Side-chain swaps in a minibinder for a clostridial triphosphatase

The target was an inosine/xanthosine triphosphatase from an unclassified Clostridium, or possibly one domain of it. The binding site lay mainly on helices and loops, and mixed charged side chains with hydrophobic ones.

Target sequence: MKILIGTKNKGKIEGAKRAFEKYFKDVTIEGISVESEVADQPVNDEILQGAKNRVKNLKKYAEENMIEADFFVAMESGITDKFGTWLNLTTVYIENKAEEGAVGFGPAYPIPDRYIDEIRKKELSYVLAKLFESKELKAPQGGIFQLSHGQVTRIDLAEQAFLMALTCFINGGIWK

Starting binder, 63 residues long: GLREAHRAIMATDDPEEATRYFNQVGIALDQALFKDDDPSGLTVDEILEMGEEAAEKLQALLQ

A model of the two together, with the target as the first chain:
């Protein structure tokens, strides 16, 4: 089973691997750095659009380099207020060889409204690190691990988002 | 980096220091896993083990 994923980030690749290995044997995942064509901190519609753009660019890369794959996948994290409160949302988009697509979301978690303007400028992980009063922060960081006191990692969120999208491909084509 | 933050939380018995160091562990863990620039040389499993150890230490001190 060959998967191409539109990133080289270890954590996103690990989340995808954990999800695919629950249903498929001999899983090989290759990460390809491709553009999302959306802002670095995606908001609302940009989150899914970014994941779809990565799959589009990933498929173009694979065609140009004669790479065969069973699935083309991408993940984007961002923020949304579409449910009446600000949430972090992890989004996965998957296409198979037949260009059949599916969307999955990981568990969402709340973000304080008063930090949204800064988050849109500087990424969520950086702002949450400042909130936890770290004295010598040097770079933007993820926040769910700190917010959950270590109960949830970003790899957990990624795995769940991939599992949700995979339901469309493991149930005998009932979405056709 | 992650090794330094992990060492710091494991060495303290002060709950307030442990909380600050735990935040630093979380920052370093995310950098090692979710940024393209990972100088640590650690595997994903080693990184996650350090995170789990730090979380267990914090919980023990906060009781």
């Amino acid at each position: 089973m060959k998967i191409l994923i539109g990133t080289k980030n270890k954590g996103k690749i690990e989340g995808a691997k954990r999800a695919f290995e629950k249903y498929f044997k001999d899983v090989t995942i290759e990460g390809i750095s491709v553009e999302s064509e959306v802002a670095d901190q995606p908001v609302n519609d940009e989150i899914l659009q970014g994941a779809k753009n990565r799959v589009k660019n990933l498929k173009k890369y694979a065609e140009e380099n004669m790479i065969e794959a069973d699935f083309f996948v991408a993940m984007e994290s961002g923020i949304t207020d579409k449910f009446g409160t600000w949430l972090n949302l992890t989004t996965v988009y998957i296409e198979n060889k037949a260009e059949e697509g599916a969307v999955g979301f990981g568990p969402a978690y709340p973000i304080p409204d008063r930090y949204i303007d800064e988050i849109r400028k500087k990424e969520l992980s950086y702002v949450l690190a400042k909130l936890f009063e770290s004295k010598e922060l040097k770079a933007p960081q993820g926040g769910i691990f700190q917010l959950s006191h270590g109960q949830v990692t970003r790899i957990d969120l990624a795995e769940q988002a991939f599992l949700m999208a995979l339901t469309c491909f493991i149930n005998g084509g009932i979405w056709k | 980096g992650l090794r330094e933050a992990h060492r710091a939380i494991m060495a303290t018995d002060d709950p307030e220091e442990a909380t600050r160091y735990f935040n630093q562990v979380g920052i370093a863990l995310d950098q090692a896993l979710f940024k393209d620039d990972d100088p640590s040389g650690l595997t994903v499993d080693e990184i996650l083990e350090m995170g789990e150890e730090a979380a267990e230490k914090l919980q023990a001190l906060l009781q």

The binder's second helix made most of the contacts. Its Phe22 and Leu29 leaned on the target's Phe145, its Asp30 formed a salt bridge with target Arg154, and its Leu33 and Phe34 sat by target Gly11 and Ile155. The following loop and third helix supplied the rest.

Every structure and outcome here was computed by a prediction model, not measured. Each mutant was compared with the baseline, the best design up to that point, and its swaps were dropped unless it did better.

1. For valine in place of Asn23, the predicted call was flat binding. Asparagine had rested against the target's Phe132, whereas valine only grazed target Gln146. Losing that contact and a polar amide apparently cost little.

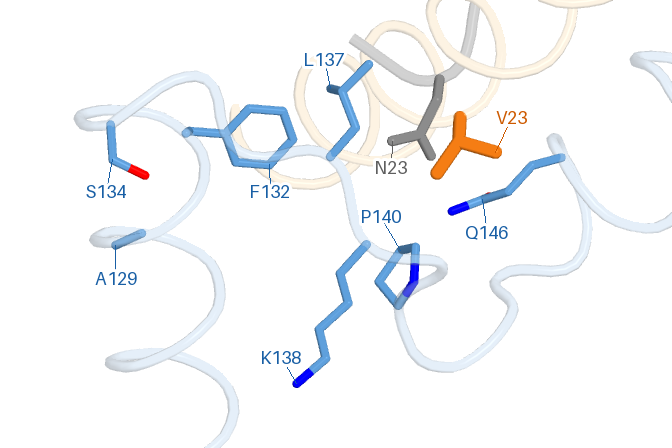
Valine in place of Asn23 near target Phe132 and Gln146, with the old side chain gray, the new one orange and the target's residues blue. In every panel, a dashed line is a polar contact in that particular model; the text follows the consensus of the predictions, so the two can differ.

2. With threonine in place of Val25, valine in place of Ala28 and lysine in place of Leu29, the binder was predicted to grip far more loosely than the baseline. It could not be placed reliably on the target. Leu29 had lain against target Phe145, which Val25 only brushed, while Ala28 had no lasting contact. A charge on that hydrophobic patch was a plausible cause, though the swaps were not separated.

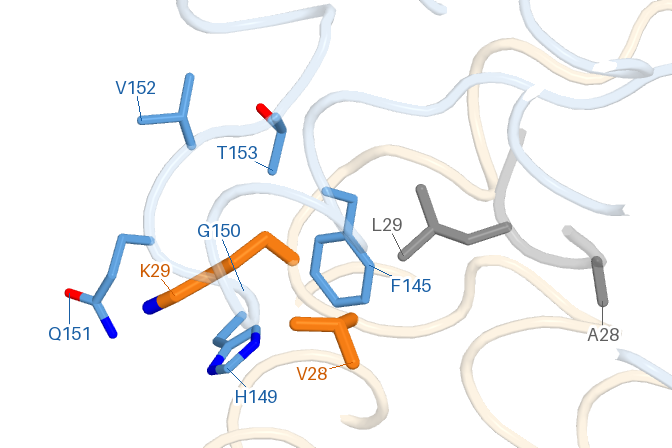
Lysine in place of Leu29 and valine in place of Ala28, laid onto the earlier design's pose near target Phe145, His149 and Thr153.

3. Following alanine in place of both Asn23 and Val25, and arginine in place of Leu33, the target was expected to be bound far worse. No dependable pose emerged. Leu33 had hydrogen-bonded through its backbone to the backbone of target Lys10 and Gly11, with its side chain against target Ile155. Arginine may have been too long and polar there, but the alanines also removed contact surface.

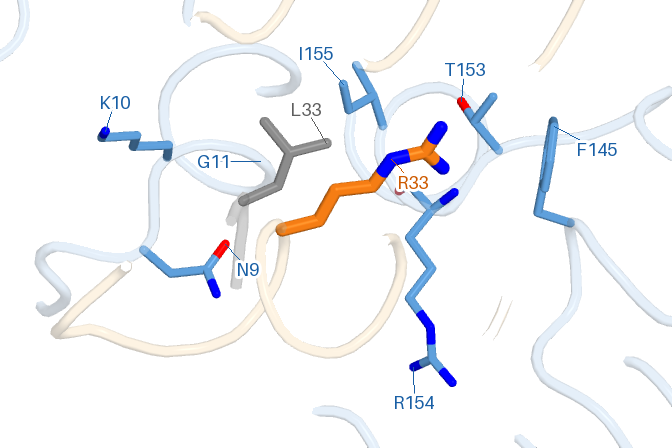
Arginine in place of Leu33 near target Lys10, Gly11 and Ile155.

4. This mutant had lysine in place of Val44, and the modelled outcome was a decline. Valine, on the third helix, had sat against target Glu14. Lysine might seem a natural partner for glutamate, yet the binder's position became uncertain. Repulsion from the target's nearby Lys10, or the loss of a compact hydrophobic side chain, could explain it.

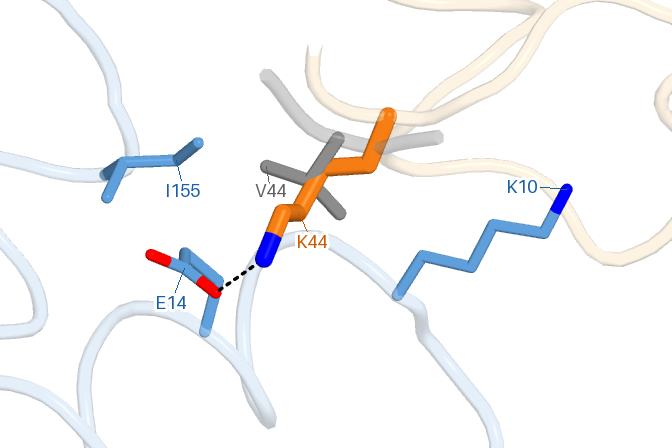
Lysine in place of Val44 near target Lys10, Glu14 and Ile155.

5. The prediction for glutamate in place of Phe34 was that binding went down. The ring had nestled among target Gly11, Lys12, Arg154 and Ile155, and the mutant lacked a convincing pose. Despite the positive residues, this spot seemed to favor a nonpolar surface, which the hydrocarbon stems of lysine and arginine can accommodate.

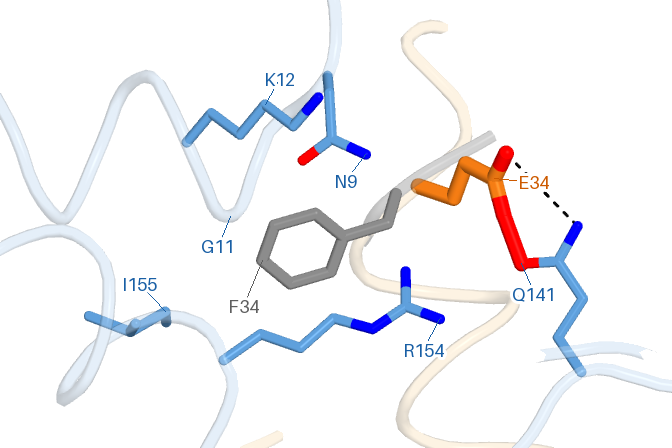
Glutamate in place of Phe34 near target Gly11, Lys12, Arg154 and Ile155.

6. Once methionine stood in place of Phe34, the computed grip was looser than the baseline's. Again the binder could not be positioned with confidence. Methionine is hydrophobic too, so the result suggested that the flat, rigid shape of the ring also mattered.

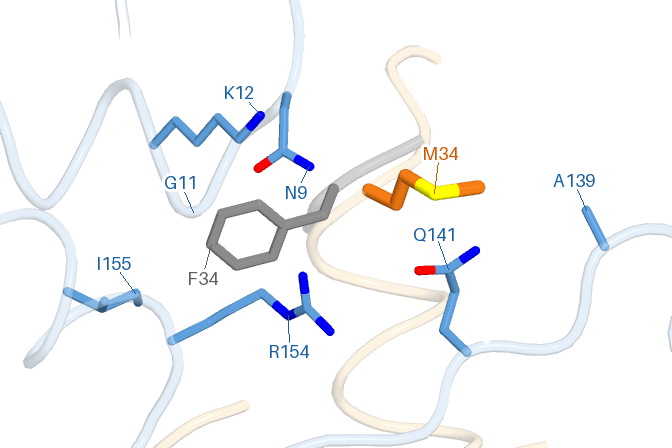
Methionine in place of Phe34 near target Gly11, Lys12, Arg154 and Ile155.

7. After methionine was put in place of Gln24, the target was predicted to be bound better. Glutamine had made no lasting contact, but methionine settled against target Phe132. A flexible, sulfur-containing side chain fits well against an aromatic ring, and the added hydrophobic contact probably explained the gain. Met24 joined the baseline.

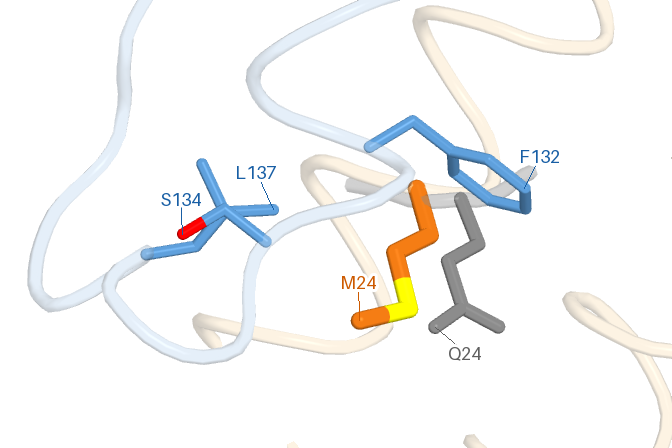
Methionine in place of Gln24 near target Phe132, Ser134 and Leu137.

8. This mutant had glutamine in place of both Leu33 and Asp36, and threonine in place of Leu62, and the expected outcome was a steep decline. Its pose was unresolved. Asp36 had only skimmed target Thr7 and Asn9, as had Leu62 with target His149. Losing Leu33's hydrophobic contact with target Ile155 was therefore the leading suspect, though an unproven one.

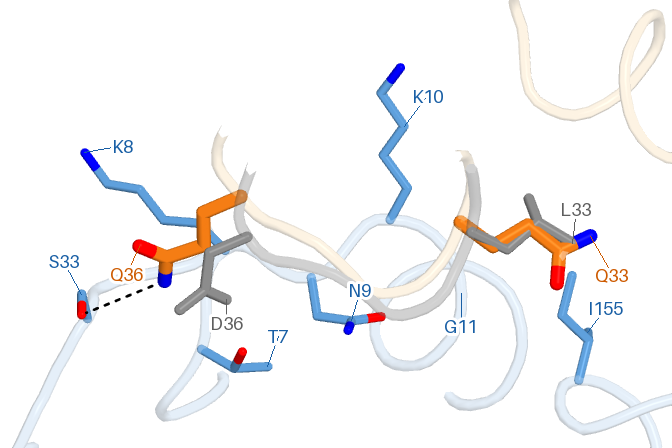
Glutamine in place of Leu33 and Asp36 near target Thr7, Asn9, Lys10, Gly11 and Ile155.

9. For glutamate in place of Met24, tyrosine in place of Phe34 and leucine in place of Val44, the computed call was weaker binding. No trustworthy pose was found. The swaps put a charge where methionine had met target Phe132, added a hydroxyl to the ring by target Gly11, and enlarged the side chain against target Lys10 and Glu14. Any of them could have been responsible.

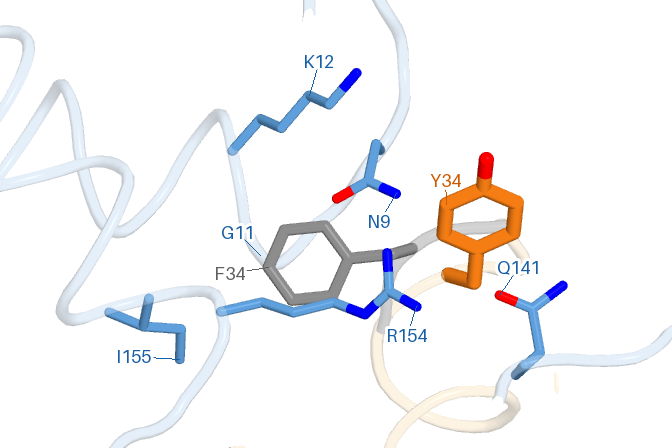
Tyrosine in place of Phe34 near target Gly11, Lys12, Arg154 and Ile155.

10. With valine in place of Asn23 and glycine in place of Lys35, the binder was modelled to grip about as tightly as the baseline. There, Asn23 had hydrogen-bonded to the backbone of target Ala139 and Gln141, and Lys35 had a salt bridge to target Glu123 and a hydrogen bond to Ser125. Valine merely brushed target Gln146, and glycine target Asn9. The binder's Leu33 also traded its backbone bond with target Lys10 for a packing contact. The lost polar links may have been worth little, since water competes for such partners.

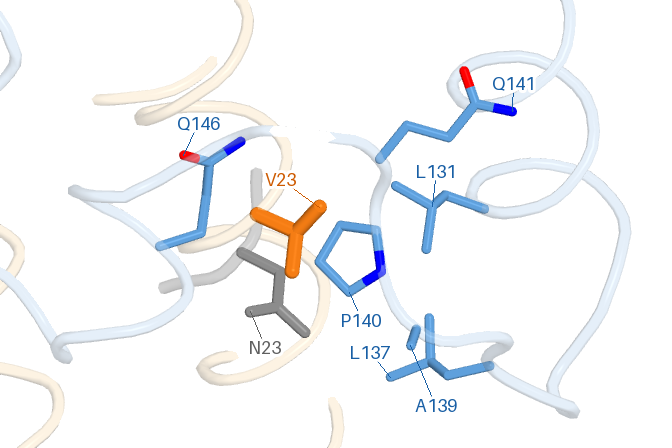
Valine in place of Asn23 near target Ala139, Pro140, Gln141 and Gln146.

11. Following valine in place of Asn23 and tyrosine in place of Glu52, the target was expected to be bound better. Valine gave up the backbone hydrogen bonds but fitted against target Leu131 and Gln146. Glu52 had made no regular contact, whereas tyrosine reached from the third helix to target Phe145 and Thr153. The binder's Arg20, Met24 and Ile27 also gained contacts with target Lys135, Leu131 and Leu124, respectively. Since valine had not helped before, the new ring was the likelier contributor, although it was never tested alone. Both swaps were kept.

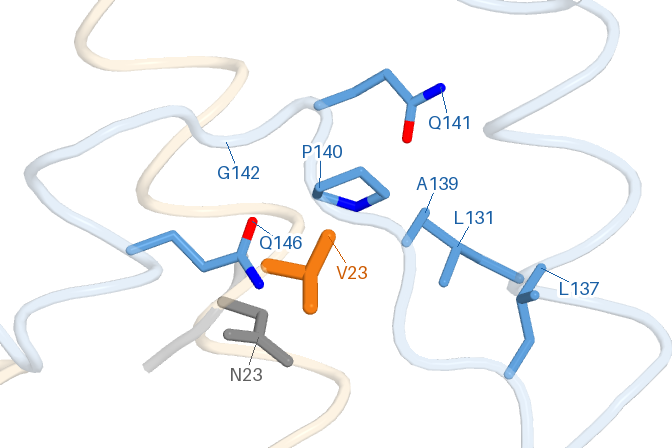
Valine in place of Asn23 near target Leu131, Pro140, Gln141 and Gln146.

12. This mutant had asparagine in place of Val23 and arginine in place of Leu48, and the predicted outcome was a large decline. The model could not settle on a pose. Val23 had touched target Leu131 and Gln146, and Leu48 had rested on target Ile155. Earlier baselines had tolerated Asn23, so suspicion fell more on the charge placed beside that isoleucine.

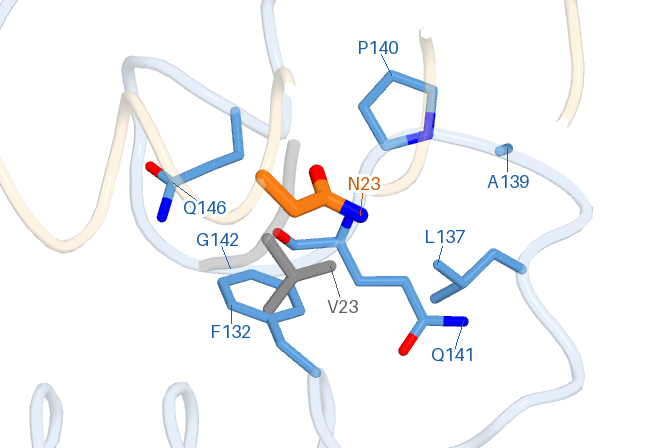
Asparagine in place of Val23 near target Phe132, Pro140, Gln141 and Gln146.

13. For glutamate in place of both Arg3 and Gln31, and serine in place of Ala32, the modelled call was stronger binding. Position 3 had no persistent contact before or after. Glu31 brushed target Ser125 as well as Leu124, and Ser32 grazed target Lys10 just as alanine had. Elsewhere, the binder's Asp36 gained a backbone hydrogen bond to target Asn9. These small shifts did not clearly explain the gain, though extra negative charge may have suited a site rich in lysine. All three swaps entered the baseline.

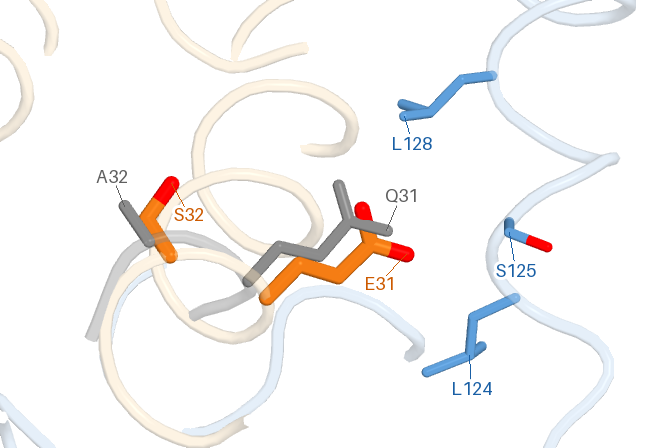
Glutamate in place of Gln31 and serine in place of Ala32, with target Leu124, Ser125 and Leu128.

14. Once tryptophan stood in place of Asp36, the binder was predicted to hold on more loosely. The backbone hydrogen bond to target Asn9 gave way to a glancing contact, and the binder's Val23 lost its contact with target Gln146. The bulky ring probably disturbed the loop while finding little to rest on.

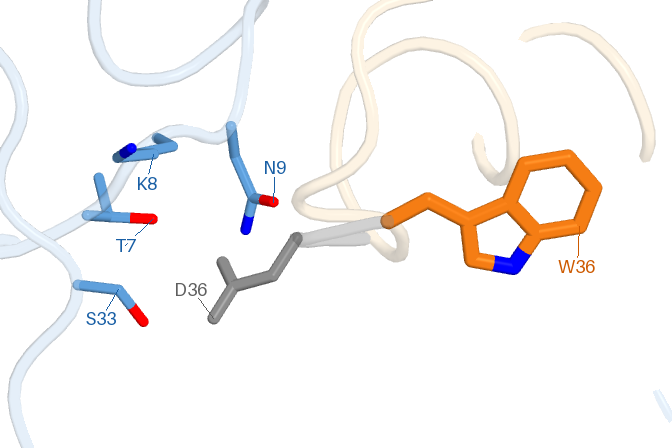
Tryptophan in place of Asp36 near target Thr7, Lys8, Asn9 and Ser33.

15. After glycine was put in place of Arg20 and glutamine in place of Glu31, the target was expected to be bound far worse. Arginine's hydrogen bond to the backbone of target Lys135 disappeared, and glycine only skimmed target Phe132. Position 31 lost its light touch on target Leu124 and Ser125, and the binder's Val23 came away from target Gln146. Glycine may also have destabilized the helix, but the reduced negative charge at position 31 could have shared the blame.

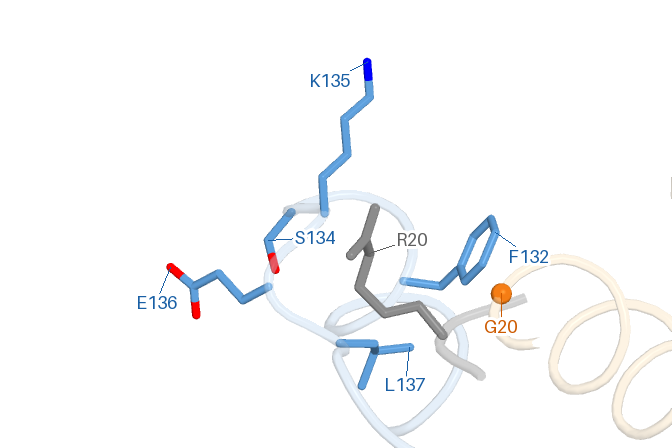
Glycine in place of Arg20 near target Phe132, Ser134 and Lys135.

16. This mutant had isoleucine in place of Arg20, lysine in place of Phe22 and tyrosine in place of Ile27, and the computed outcome was a sharp decline. No reliable pose remained. Isoleucine could not supply arginine's side-chain hydrogen bond, and lysine replaced a ring that had met target Phe145, Gln146 and His149. Tyrosine may have crowded the space by target Leu128 and Gln141. Their separate effects were unknown.

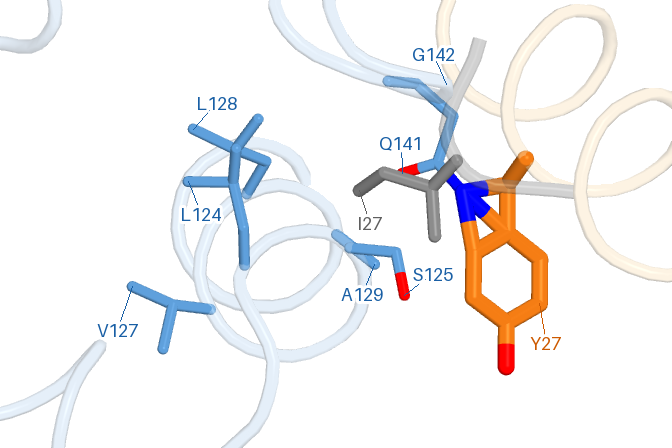
Tyrosine in place of Ile27 near target Leu124, Leu128 and Gln141.

17. For glutamine in place of Gly26 and methionine in place of Leu33, the predicted call was much weaker binding. The binder's placement was uncertain. Gly26 had lain just within reach of target Gly142 and Gln146, perhaps leaving no room for a side chain. Methionine kept position 33 hydrophobic, but may have fitted target Ile155 less well than branched leucine. Neither explanation was tested alone.

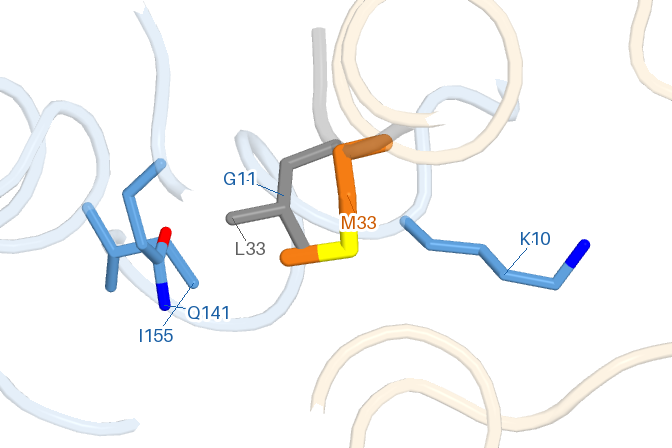
Methionine in place of Leu33 near target Lys10, Gly11, Gln141 and Ile155.

18. With phenylalanine in place of Ser32 and arginine in place of Leu33, the modelled grip was far looser than the baseline's. No credible pose was obtained. A large ring replaced a small residue that had grazed target Lys10, and a positive charge replaced the leucine by target Ile155, close to Lys10 and Arg154. Crowding, repulsion or both could have been at work.

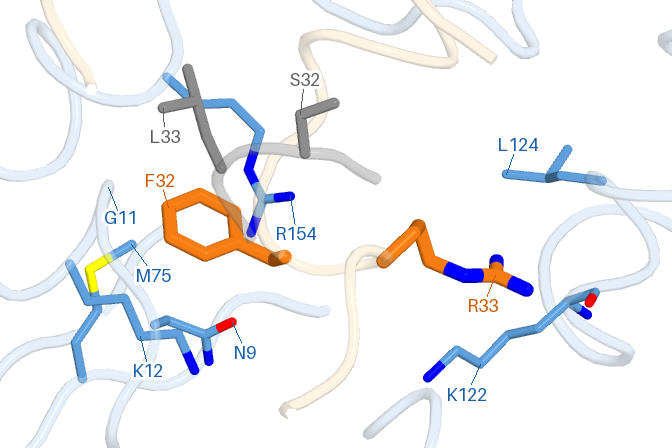
Arginine in place of Leu33 and phenylalanine in place of Ser32, laid onto the earlier design's pose near target Gly11, Lys12, Leu124 and Arg154.

The best design overall was mutant 13, which carried Glu3, Val23, Met24, Glu31, Ser32 and Tyr52. It was predicted to bind far better than the starting binder, with a confidently modelled interface.

Final sequence: GLEEAHRAIMATDDPEEATRYFVMVGIALDESLFKDDDPSGLTVDEILEMGYEAAEKLQALLQ

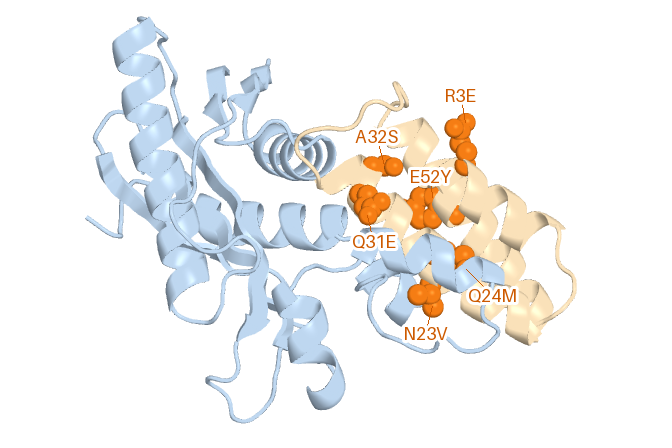
The whole final complex, with the target pale blue, the binder pale orange and the side chains that differ from the start as orange spheres.

The predictions favored hydrophobic side chains on two patches of this target. Around the target's Leu128, Leu131, Phe132 and Phe145, the binder used Tyr21, Phe22, Met24, Ile27, Leu29 and Tyr52. Methionine at 24 was the only swap shown to help by itself, while position 23 accepted either asparagine or valine. Around target Gly11 and Ile155, the binder used Leu33, Phe34 and Leu48, with Val44 nearby. Phenylalanine beat both glutamate and methionine at 34, and every mutant that replaced Leu33 was predicted to be far worse, although each carried other swaps.

The favored design also kept polar links: binder Asp30 to target Arg154, binder Asp38 to target Lys10, binder Arg20 to the backbone of target Lys135, and the backbone at binder positions 33, 35, 36 and 42 to target Asn9, Lys10 and Gly11. The predictions argued against glutamate at 34, lysine at 44 and tryptophan at 36. Less directly, they discouraged charges at 22, 24, 29, 33 and 48, bulk at 26, 27 and 32, and the loss of arginine at 20.